Q: The target is the cupin type-2 domain-containing protein from Mizuhopecten yessoensis, and the binder is a nanobody; both are numbered sequentially along the chains shown.

Target sequence: MSISRELKVEKWDEEVDGRLCEQSMERKLKLKGYSFTRYEFPPGMVFPDHSHNWTKKDSIVTGRFQFCMYGQTVTLEPGDMIDVPKKEVHNAAVKGSTPVVFYDATRT

Starting nanobody, the first incumbent: QVQLVESGGGLVQAGGSLRLSCAASGFTFPIKPTAWYRQAPGKEREWVAAIRAGNGNTKYADSVKGRFTISRDNAKNTVYLQMNSLKPEDTAVYYCYVYARGSYWGQGTQVTVSA

The structures and the effects of every swap here are computed from modelled interfaces, not measured in an experiment. Is the mutant Asn57→Asp/Tyr99→Arg an upgrade over the incumbent for binding?

A: No, it's predicted to be a large downgrade, so the incumbent stays. In the incumbent, Asn57 in CDR2 hydrogen-bonds to the backbone of the target's Asp49, while Tyr99 in CDR3 lies against the target's Tyr39, Phe41 and Phe47. The mutant gets no reliable placement, so its new contacts can't be read. A likely reason is that Arg99 brings charge to a largely aromatic patch, though Asp57 may share the blame.

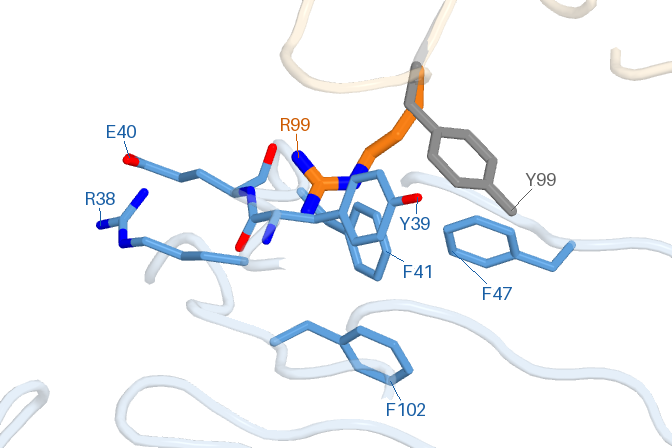
Tyr99→Arg near the target's Arg38, Tyr39, Glu40, Phe41, Phe47 and Phe102, laid onto the earlier pose, with the old side chain gray, the new one orange and the target's residues blue. In every panel, a dashed line is a polar contact in that particular model; a bond that most other predictions lack is treated as absent in the text.

Q: Categorise Asn55→Ser/Tyr99→Glu: affinity-enhancing, affinity-reducing or affinity-neutral?

A: Affinity-reducing, by a wide margin, according to the model; the incumbent is unchanged. Asn55, also in CDR2, hydrogen-bonds to the backbone of the target's Asp49, and Tyr99 covers the aromatic patch. With both replaced, the model can't settle on a trustworthy complex. Glu99 probably suits that patch poorly because it is charged, but the part played by Ser55 can't be separated out.

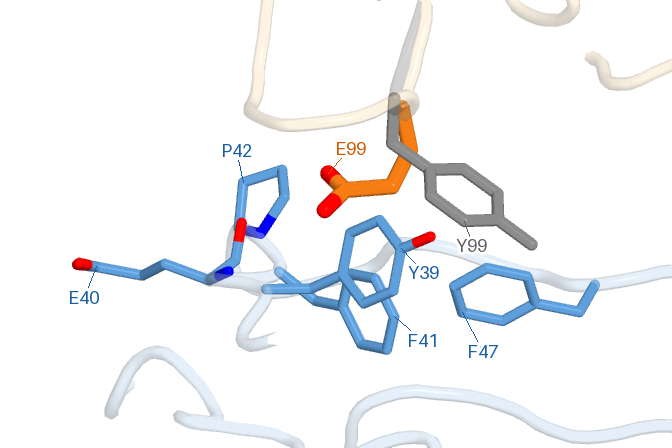
Tyr99→Glu near the target's Tyr39, Glu40, Phe41, Pro42 and Phe47, laid onto the earlier pose.

Q: I would like to ask, if you don't mind, whether Arg52→Glu/Ala53→Val is bad news for the binding of the nanobody.

A: Yes, it's predicted to be very bad news, and neither swap is kept. The incumbent's Arg52, in CDR2, lies along the target's Phe47, Pro48 and His50 and hydrogen-bonds to the backbone of Pro48. Its neighbour Ala53 has no lasting contact with the target. The mutant's pose is too uncertain to show what replaces these contacts. Glu52 is shorter and reverses the charge, which may cost the Arg52 contacts.

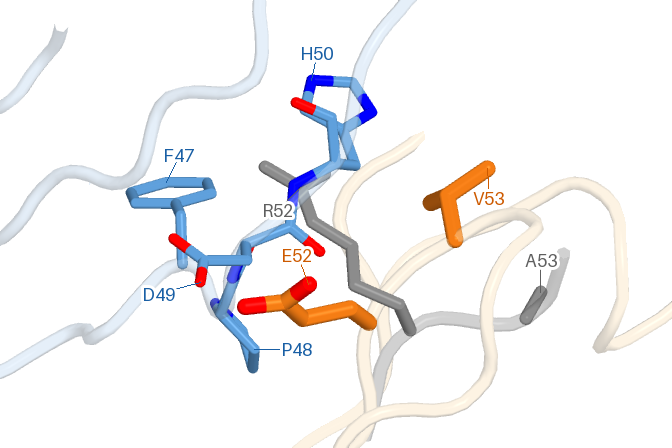
Arg52→Glu and Ala53→Val near the target's Phe47, Pro48, Asp49 and His50, laid onto the earlier pose.

Q: What happens to affinity for the target when Pro33→Leu/Tyr99→Pro/Ala100→Ser is introduced into the nanobody?

A: Affinity is expected to fall sharply, so the incumbent holds its place. Pro33, in CDR1, makes no steady contact with the target, and Ala100, in CDR3, only grazes the target's Tyr39. Tyr99 is the one with substantial contacts, and Pro99 has no aromatic ring to offer in its place. That loss is a plausible cause, but the mutant's interface isn't resolved with any confidence.

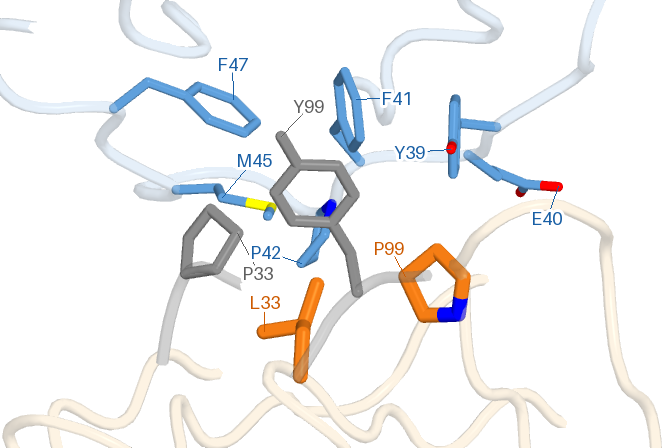
Tyr99→Pro and Pro33→Leu near the target's Tyr39, Glu40, Phe41, Pro42, Met45 and Phe47.

Q: Does Thr58→Val/Ala100→Ser render the nanobody less effective at binding the target?

A: Yes, much less effective, the model predicts, and the incumbent remains. Yet both original residues sit at the margins: Thr58, in CDR2, has only a glancing contact with the target's Pro48, and Ala100 has a similar one with Tyr39. No dependable pose emerges for the mutant. The contacts don't explain so large a drop.

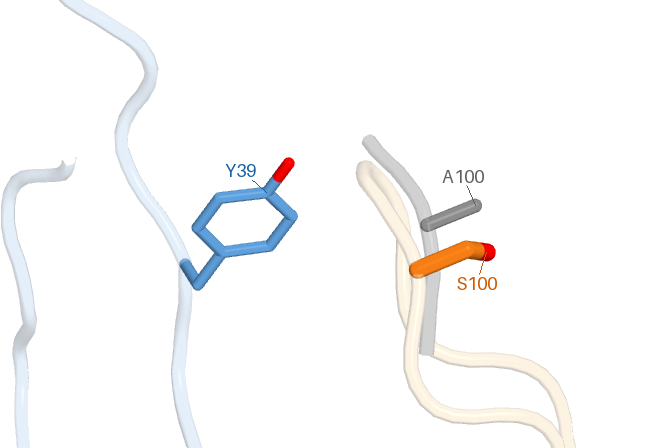
Ala100→Ser near the target's Tyr39, laid onto the earlier pose.

Q: Is Arg52→Phe/Tyr97→Ile an upgrade over the incumbent for binding?

A: No, a large downgrade is predicted, and the incumbent goes forward untouched. Arg52 loses its place along Phe47, Pro48 and His50, and Phe52 has no side-chain group to replace the hydrogen bond to Pro48's backbone. Tyr97, in CDR3, rests on the target's Pro42 and Met45; Ile97 is nonpolar but lacks the ring. Either loss could matter, and the modelled complex is too unsure to divide the blame.

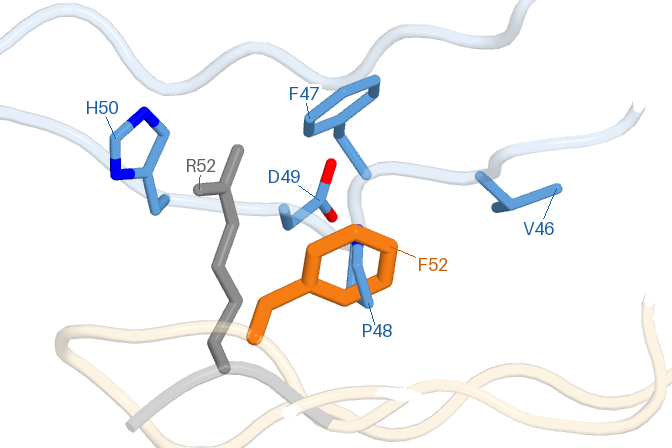
Arg52→Phe near the target's Val46, Phe47, Pro48, Asp49 and His50, laid onto the earlier pose.

Q: Categorise Arg52→Met/Tyr97→Asp/Ala100→Met: affinity-enhancing, affinity-reducing or affinity-neutral?

A: Affinity-reducing again in the predictions, and strongly so; none of the three is carried forward. Met52 is another nonpolar side chain that can't make Arg52's hydrogen bond. Asp97 puts a negative charge where Tyr97 had met Pro42 and Met45, a poor match in polarity. Met100 enlarges a residue that had only brushed Tyr39. With no credible placement, the three effects can't be told apart.

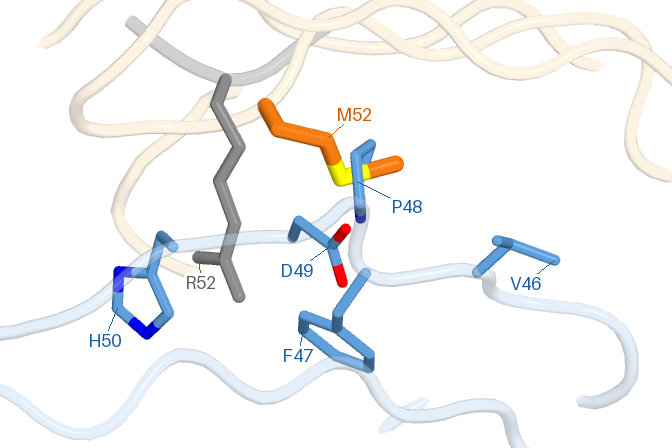
Arg52→Met near the target's Val46, Phe47, Pro48, Asp49 and His50, laid onto the earlier pose.

Q: I would like to ask whether Ile51→Trp/Arg52→Phe/Tyr97→Phe is bad news for the binding of the nanobody.

A: Yes, bad news on a large scale, if the model is right, and the incumbent survives. Phe97 keeps an aromatic ring for Pro42 and Met45, so that swap looks the mildest on paper. Phe52 again gives up the hydrogen bond to Pro48's backbone. Ile51, in CDR2, has no steady contact with the target, and Trp51 is far bulkier. Bulk and the lost hydrogen bond are both suspects, but the pose is too doubtful to choose between them.

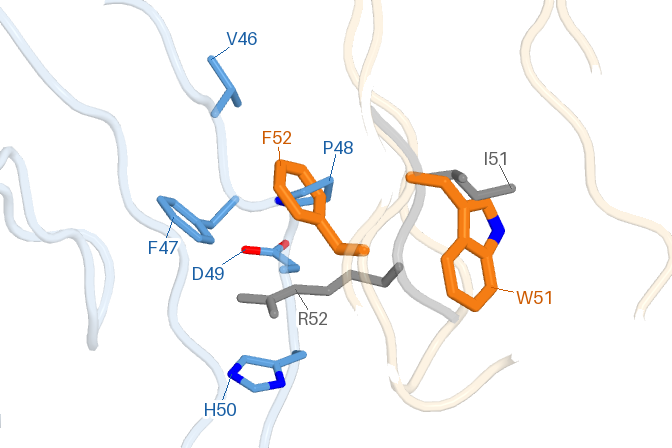
Arg52→Phe and Ile51→Trp near the target's Val46, Phe47, Pro48, Asp49 and His50, laid onto the earlier pose.

Q: What happens to affinity when Ile51→Thr/Ala100→Gly is introduced?

A: Affinity is predicted to drop a long way, and the incumbent is kept. Ile51 doesn't steadily touch the target, and Ala100 has just its slight contact with Tyr39, so little is lost directly. The model finds no convincing arrangement for the mutant, and the contacts offer no explanation.

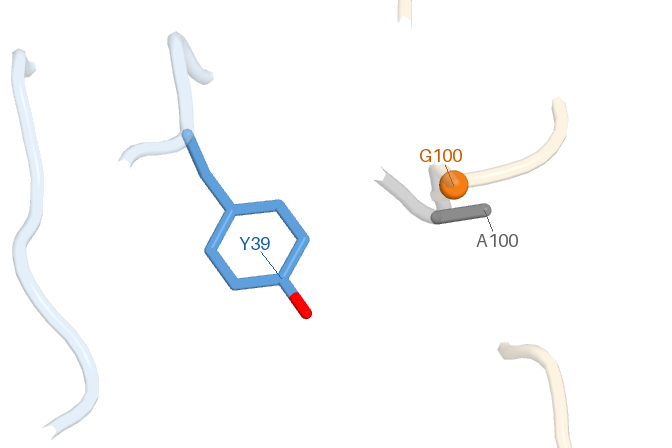
Ala100→Gly near the target's Tyr39, laid onto the earlier pose.

Q: Does Arg52→Gln/Tyr99→Gly/Ala100→Gly make the nanobody less effective at binding the target?

A: Yes, plainly less effective by prediction, so the incumbent stays. Here the new contacts can be read, and the nanobody sits differently on the target. Gln52 now lies against Tyr39 and hydrogen-bonds to the backbone of Glu40, instead of meeting Phe47, Pro48 and His50. Gly100 makes a hydrogen bond to Glu40 through its own backbone. Gly99, however, has only a faint contact with Glu40. With no side chain, it probably leaves the aromatic patch poorly covered, and the new hydrogen bonds don't appear to make up for the changes.

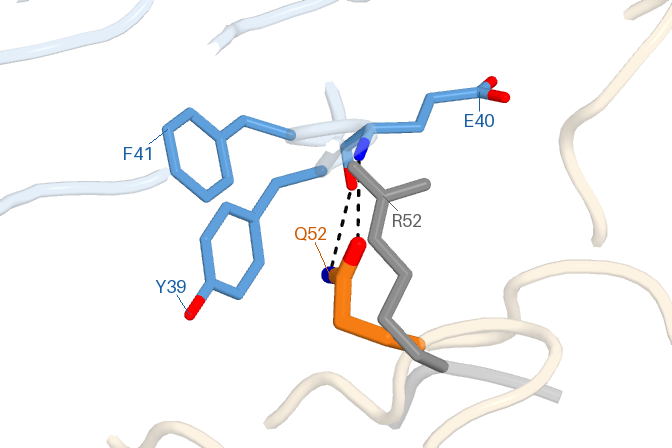
Arg52→Gln near the target's Tyr39, Glu40 and Phe41, with the old nanobody laid onto the new pose.

Q: Is Thr58→Ile/Tyr99→Leu/Arg101→Lys an upgrade over the incumbent?

A: No, it's a steep predicted downgrade, and all three swaps are dropped. Leu99 is nonpolar, so it isn't an obvious misfit for Tyr39, Phe41 and Phe47. Lys101 keeps the positive charge of Arg101, a CDR3 residue that lightly touches the target's Arg38 and Tyr39. Thr58 had only its marginal contact with Pro48. The model is unsure where the mutant sits, and the known contacts don't identify a culprit.

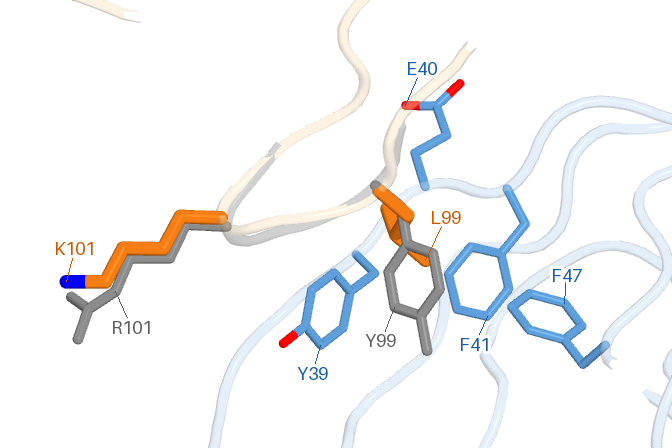
Tyr99→Leu and Arg101→Lys near the target's Tyr39, Glu40, Phe41 and Phe47, laid onto the earlier pose.

Q: Categorise Pro33→Phe/Arg52→Glu: affinity-enhancing, affinity-reducing or affinity-neutral?

A: Affinity-reducing, with a large expected loss, so the incumbent is unaltered. Glu52 once more replaces the long, positively charged side chain that meets Phe47, Pro48 and His50, and that reversal may be the problem. Pro33 had no steady contact to lose, but Phe33 is much larger, and its effect is hidden by the company it keeps. The mutant's interface can't be read reliably.

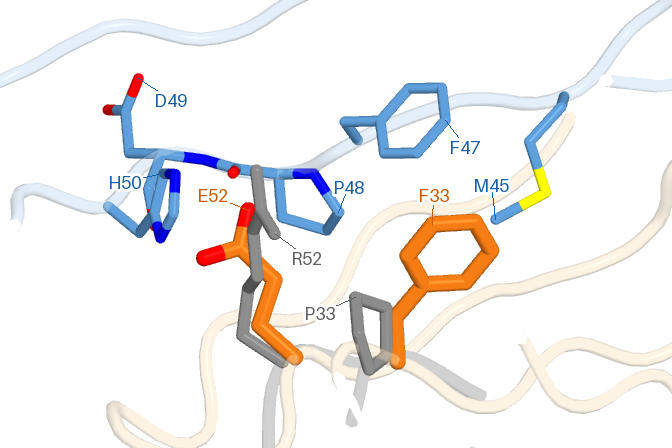
Pro33→Phe and Arg52→Glu near the target's Met45, Phe47, Pro48, Asp49 and His50, laid onto the earlier pose.

Q: Is Thr58→Met/Arg101→Leu bad news for binding?

A: Yes, very bad news in the predictions, and the incumbent carries on. Both swaps replace polar side chains with nonpolar ones, at positions that had only light contacts: Thr58 with Pro48, and Arg101 with Arg38 and Tyr39. The model loses confidence in the complex, but those contacts are too small to account for the result.

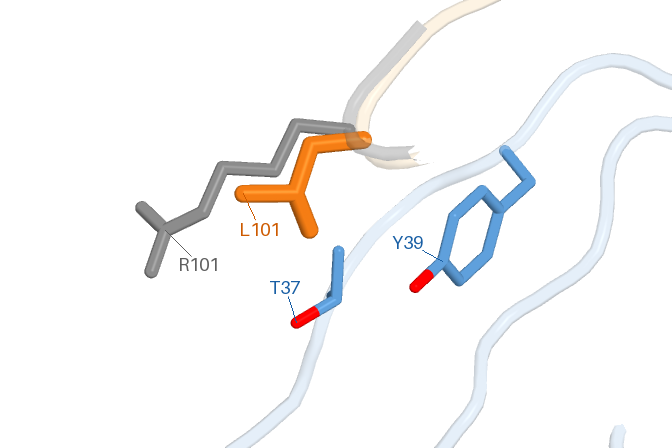
Arg101→Leu near the target's Thr37 and Tyr39, laid onto the earlier pose.

Q: What happens to affinity for the target with Tyr99→Phe/Arg101→Asp?

A: Affinity is predicted to fall heavily, and neither swap is retained. Phe99 keeps the aromatic ring and loses only the hydroxyl, so it looks compatible with Tyr39, Phe41 and Phe47. Asp101 reverses the charge at a lightly touching position, yet the target's nearby Arg38 is positive, so simple repulsion doesn't explain the loss. There is no reliable pose to clarify it.

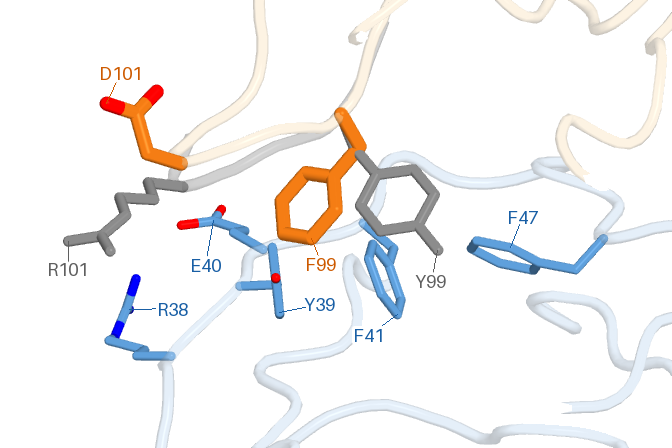
Tyr99→Phe and Arg101→Asp near the target's Arg38, Tyr39, Glu40, Phe41 and Phe47, laid onto the earlier pose.

Q: Does Pro33→Leu/Ala100→Ser render the nanobody less effective at binding the target?

A: No, plainly more effective, the model predicts, and this mutant becomes the incumbent with both swaps carried forward. Pro33 had no steady contact, whereas Leu33 reaches the target's Met45 and Phe47, a sensible pairing of nonpolar side chains. Ser100 still only skims Tyr39, much as Ala100 did. Leu33 therefore looks the likelier contributor, though the two weren't tested apart. The same pair failed when Tyr99→Pro came with it, which points to Pro99 as the damaging swap there.

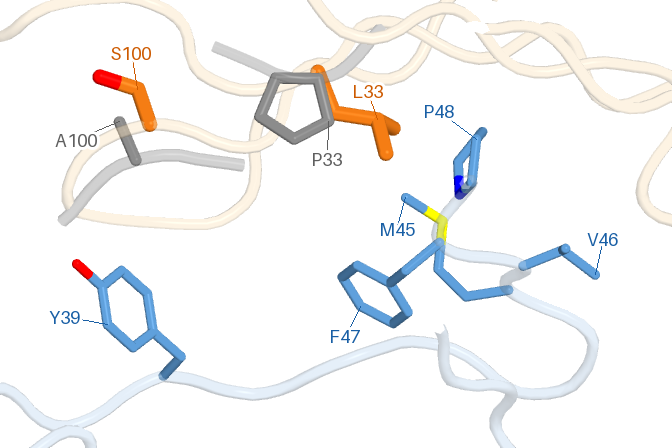
Pro33→Leu and Ala100→Ser near the target's Tyr39, Met45, Val46, Phe47 and Pro48.

Q: Is Lys32→Ile/Tyr99→Leu/Arg101→Val an upgrade over this new incumbent?

A: Yes, a plain upgrade by prediction, and all three swaps join Leu33 and Ser100. Lys32, in CDR1, had hydrogen-bonded to the target's Tyr39; Ile32 lies against that residue instead. Leu99 keeps Tyr39, Phe41 and Phe47 and adds Met45. Val101 touches Arg38 and Tyr39 lightly, without Arg101's slight contact with Thr37. There is a cost: Arg52 loses its hydrogen bond to Pro48's backbone. Added nonpolar contact may outweigh it, but no single swap can claim the gain.

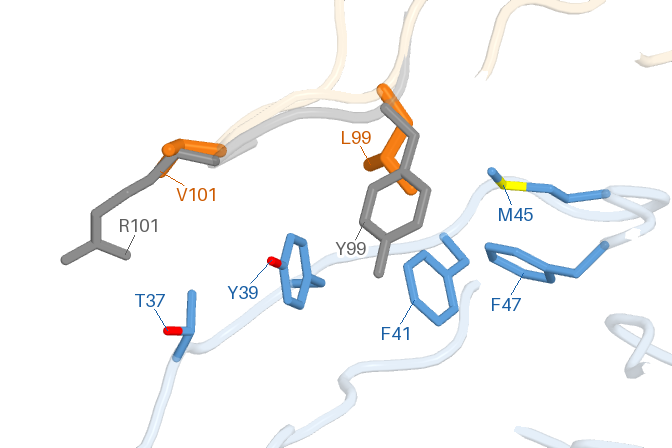
Tyr99→Leu and Arg101→Val near the target's Thr37, Tyr39, Phe41, Met45 and Phe47.

Q: Which design is best overall?

A: This last one, carrying Lys32→Ile, Pro33→Leu, Tyr99→Leu, Ala100→Ser and Arg101→Val. It is predicted to be far better than the start, with moderate confidence in its interface.

Final nanobody: QVQLVESGGGLVQAGGSLRLSCAASGFTFPIILTAWYRQAPGKEREWVAAIRAGNGNTKYADSVKGRFTISRDNAKNTVYLQMNSLKPEDTAVYYCYVLSVGSYWGQGTQVTVSA

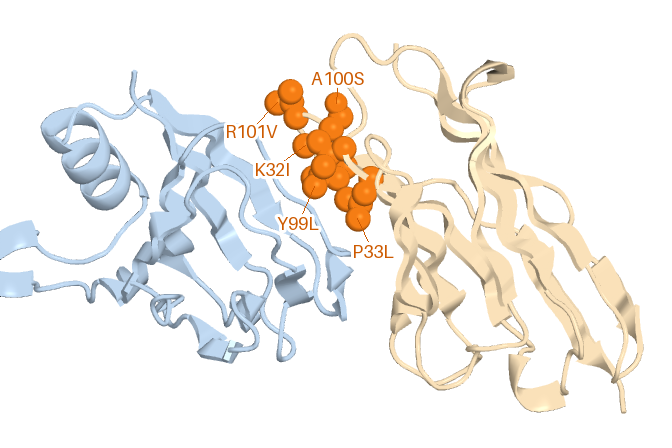
The whole final complex, with the target pale blue, the nanobody pale orange and the side chains that differ from the start as orange spheres.

Q: What does this target want from a binder?

A: The predictions favor nonpolar side chains at 32, 33 and 99, facing the target's Tyr39, Phe41, Met45 and Phe47. Position 99 should avoid Pro, and probably Arg, Glu and Gly. Leu99 fails in one combination and succeeds in another, so its partners or background matter.

At 97, an aromatic side chain suits Pro42 and Met45, but every swap there came with one at 52. Arg52 is best kept: Glu, Phe, Met and Gln all did worse, though never alone. Asn55 and Asn57 are worth keeping for their hydrogen bonds to Asp49's backbone, with the caution that each was changed only alongside Tyr99.

Tyr37 and Ser103 also hydrogen-bond to the target's backbone, at Pro43 and Met45 and at Glu40 respectively, while Trp47 and Trp105 cover Gly44, Val46 and Pro42. None of these four was varied. Finally, light contact doesn't make a position safe to change: every mutant altering Ile51 or Thr58 did much worse, for reasons the contacts don't show.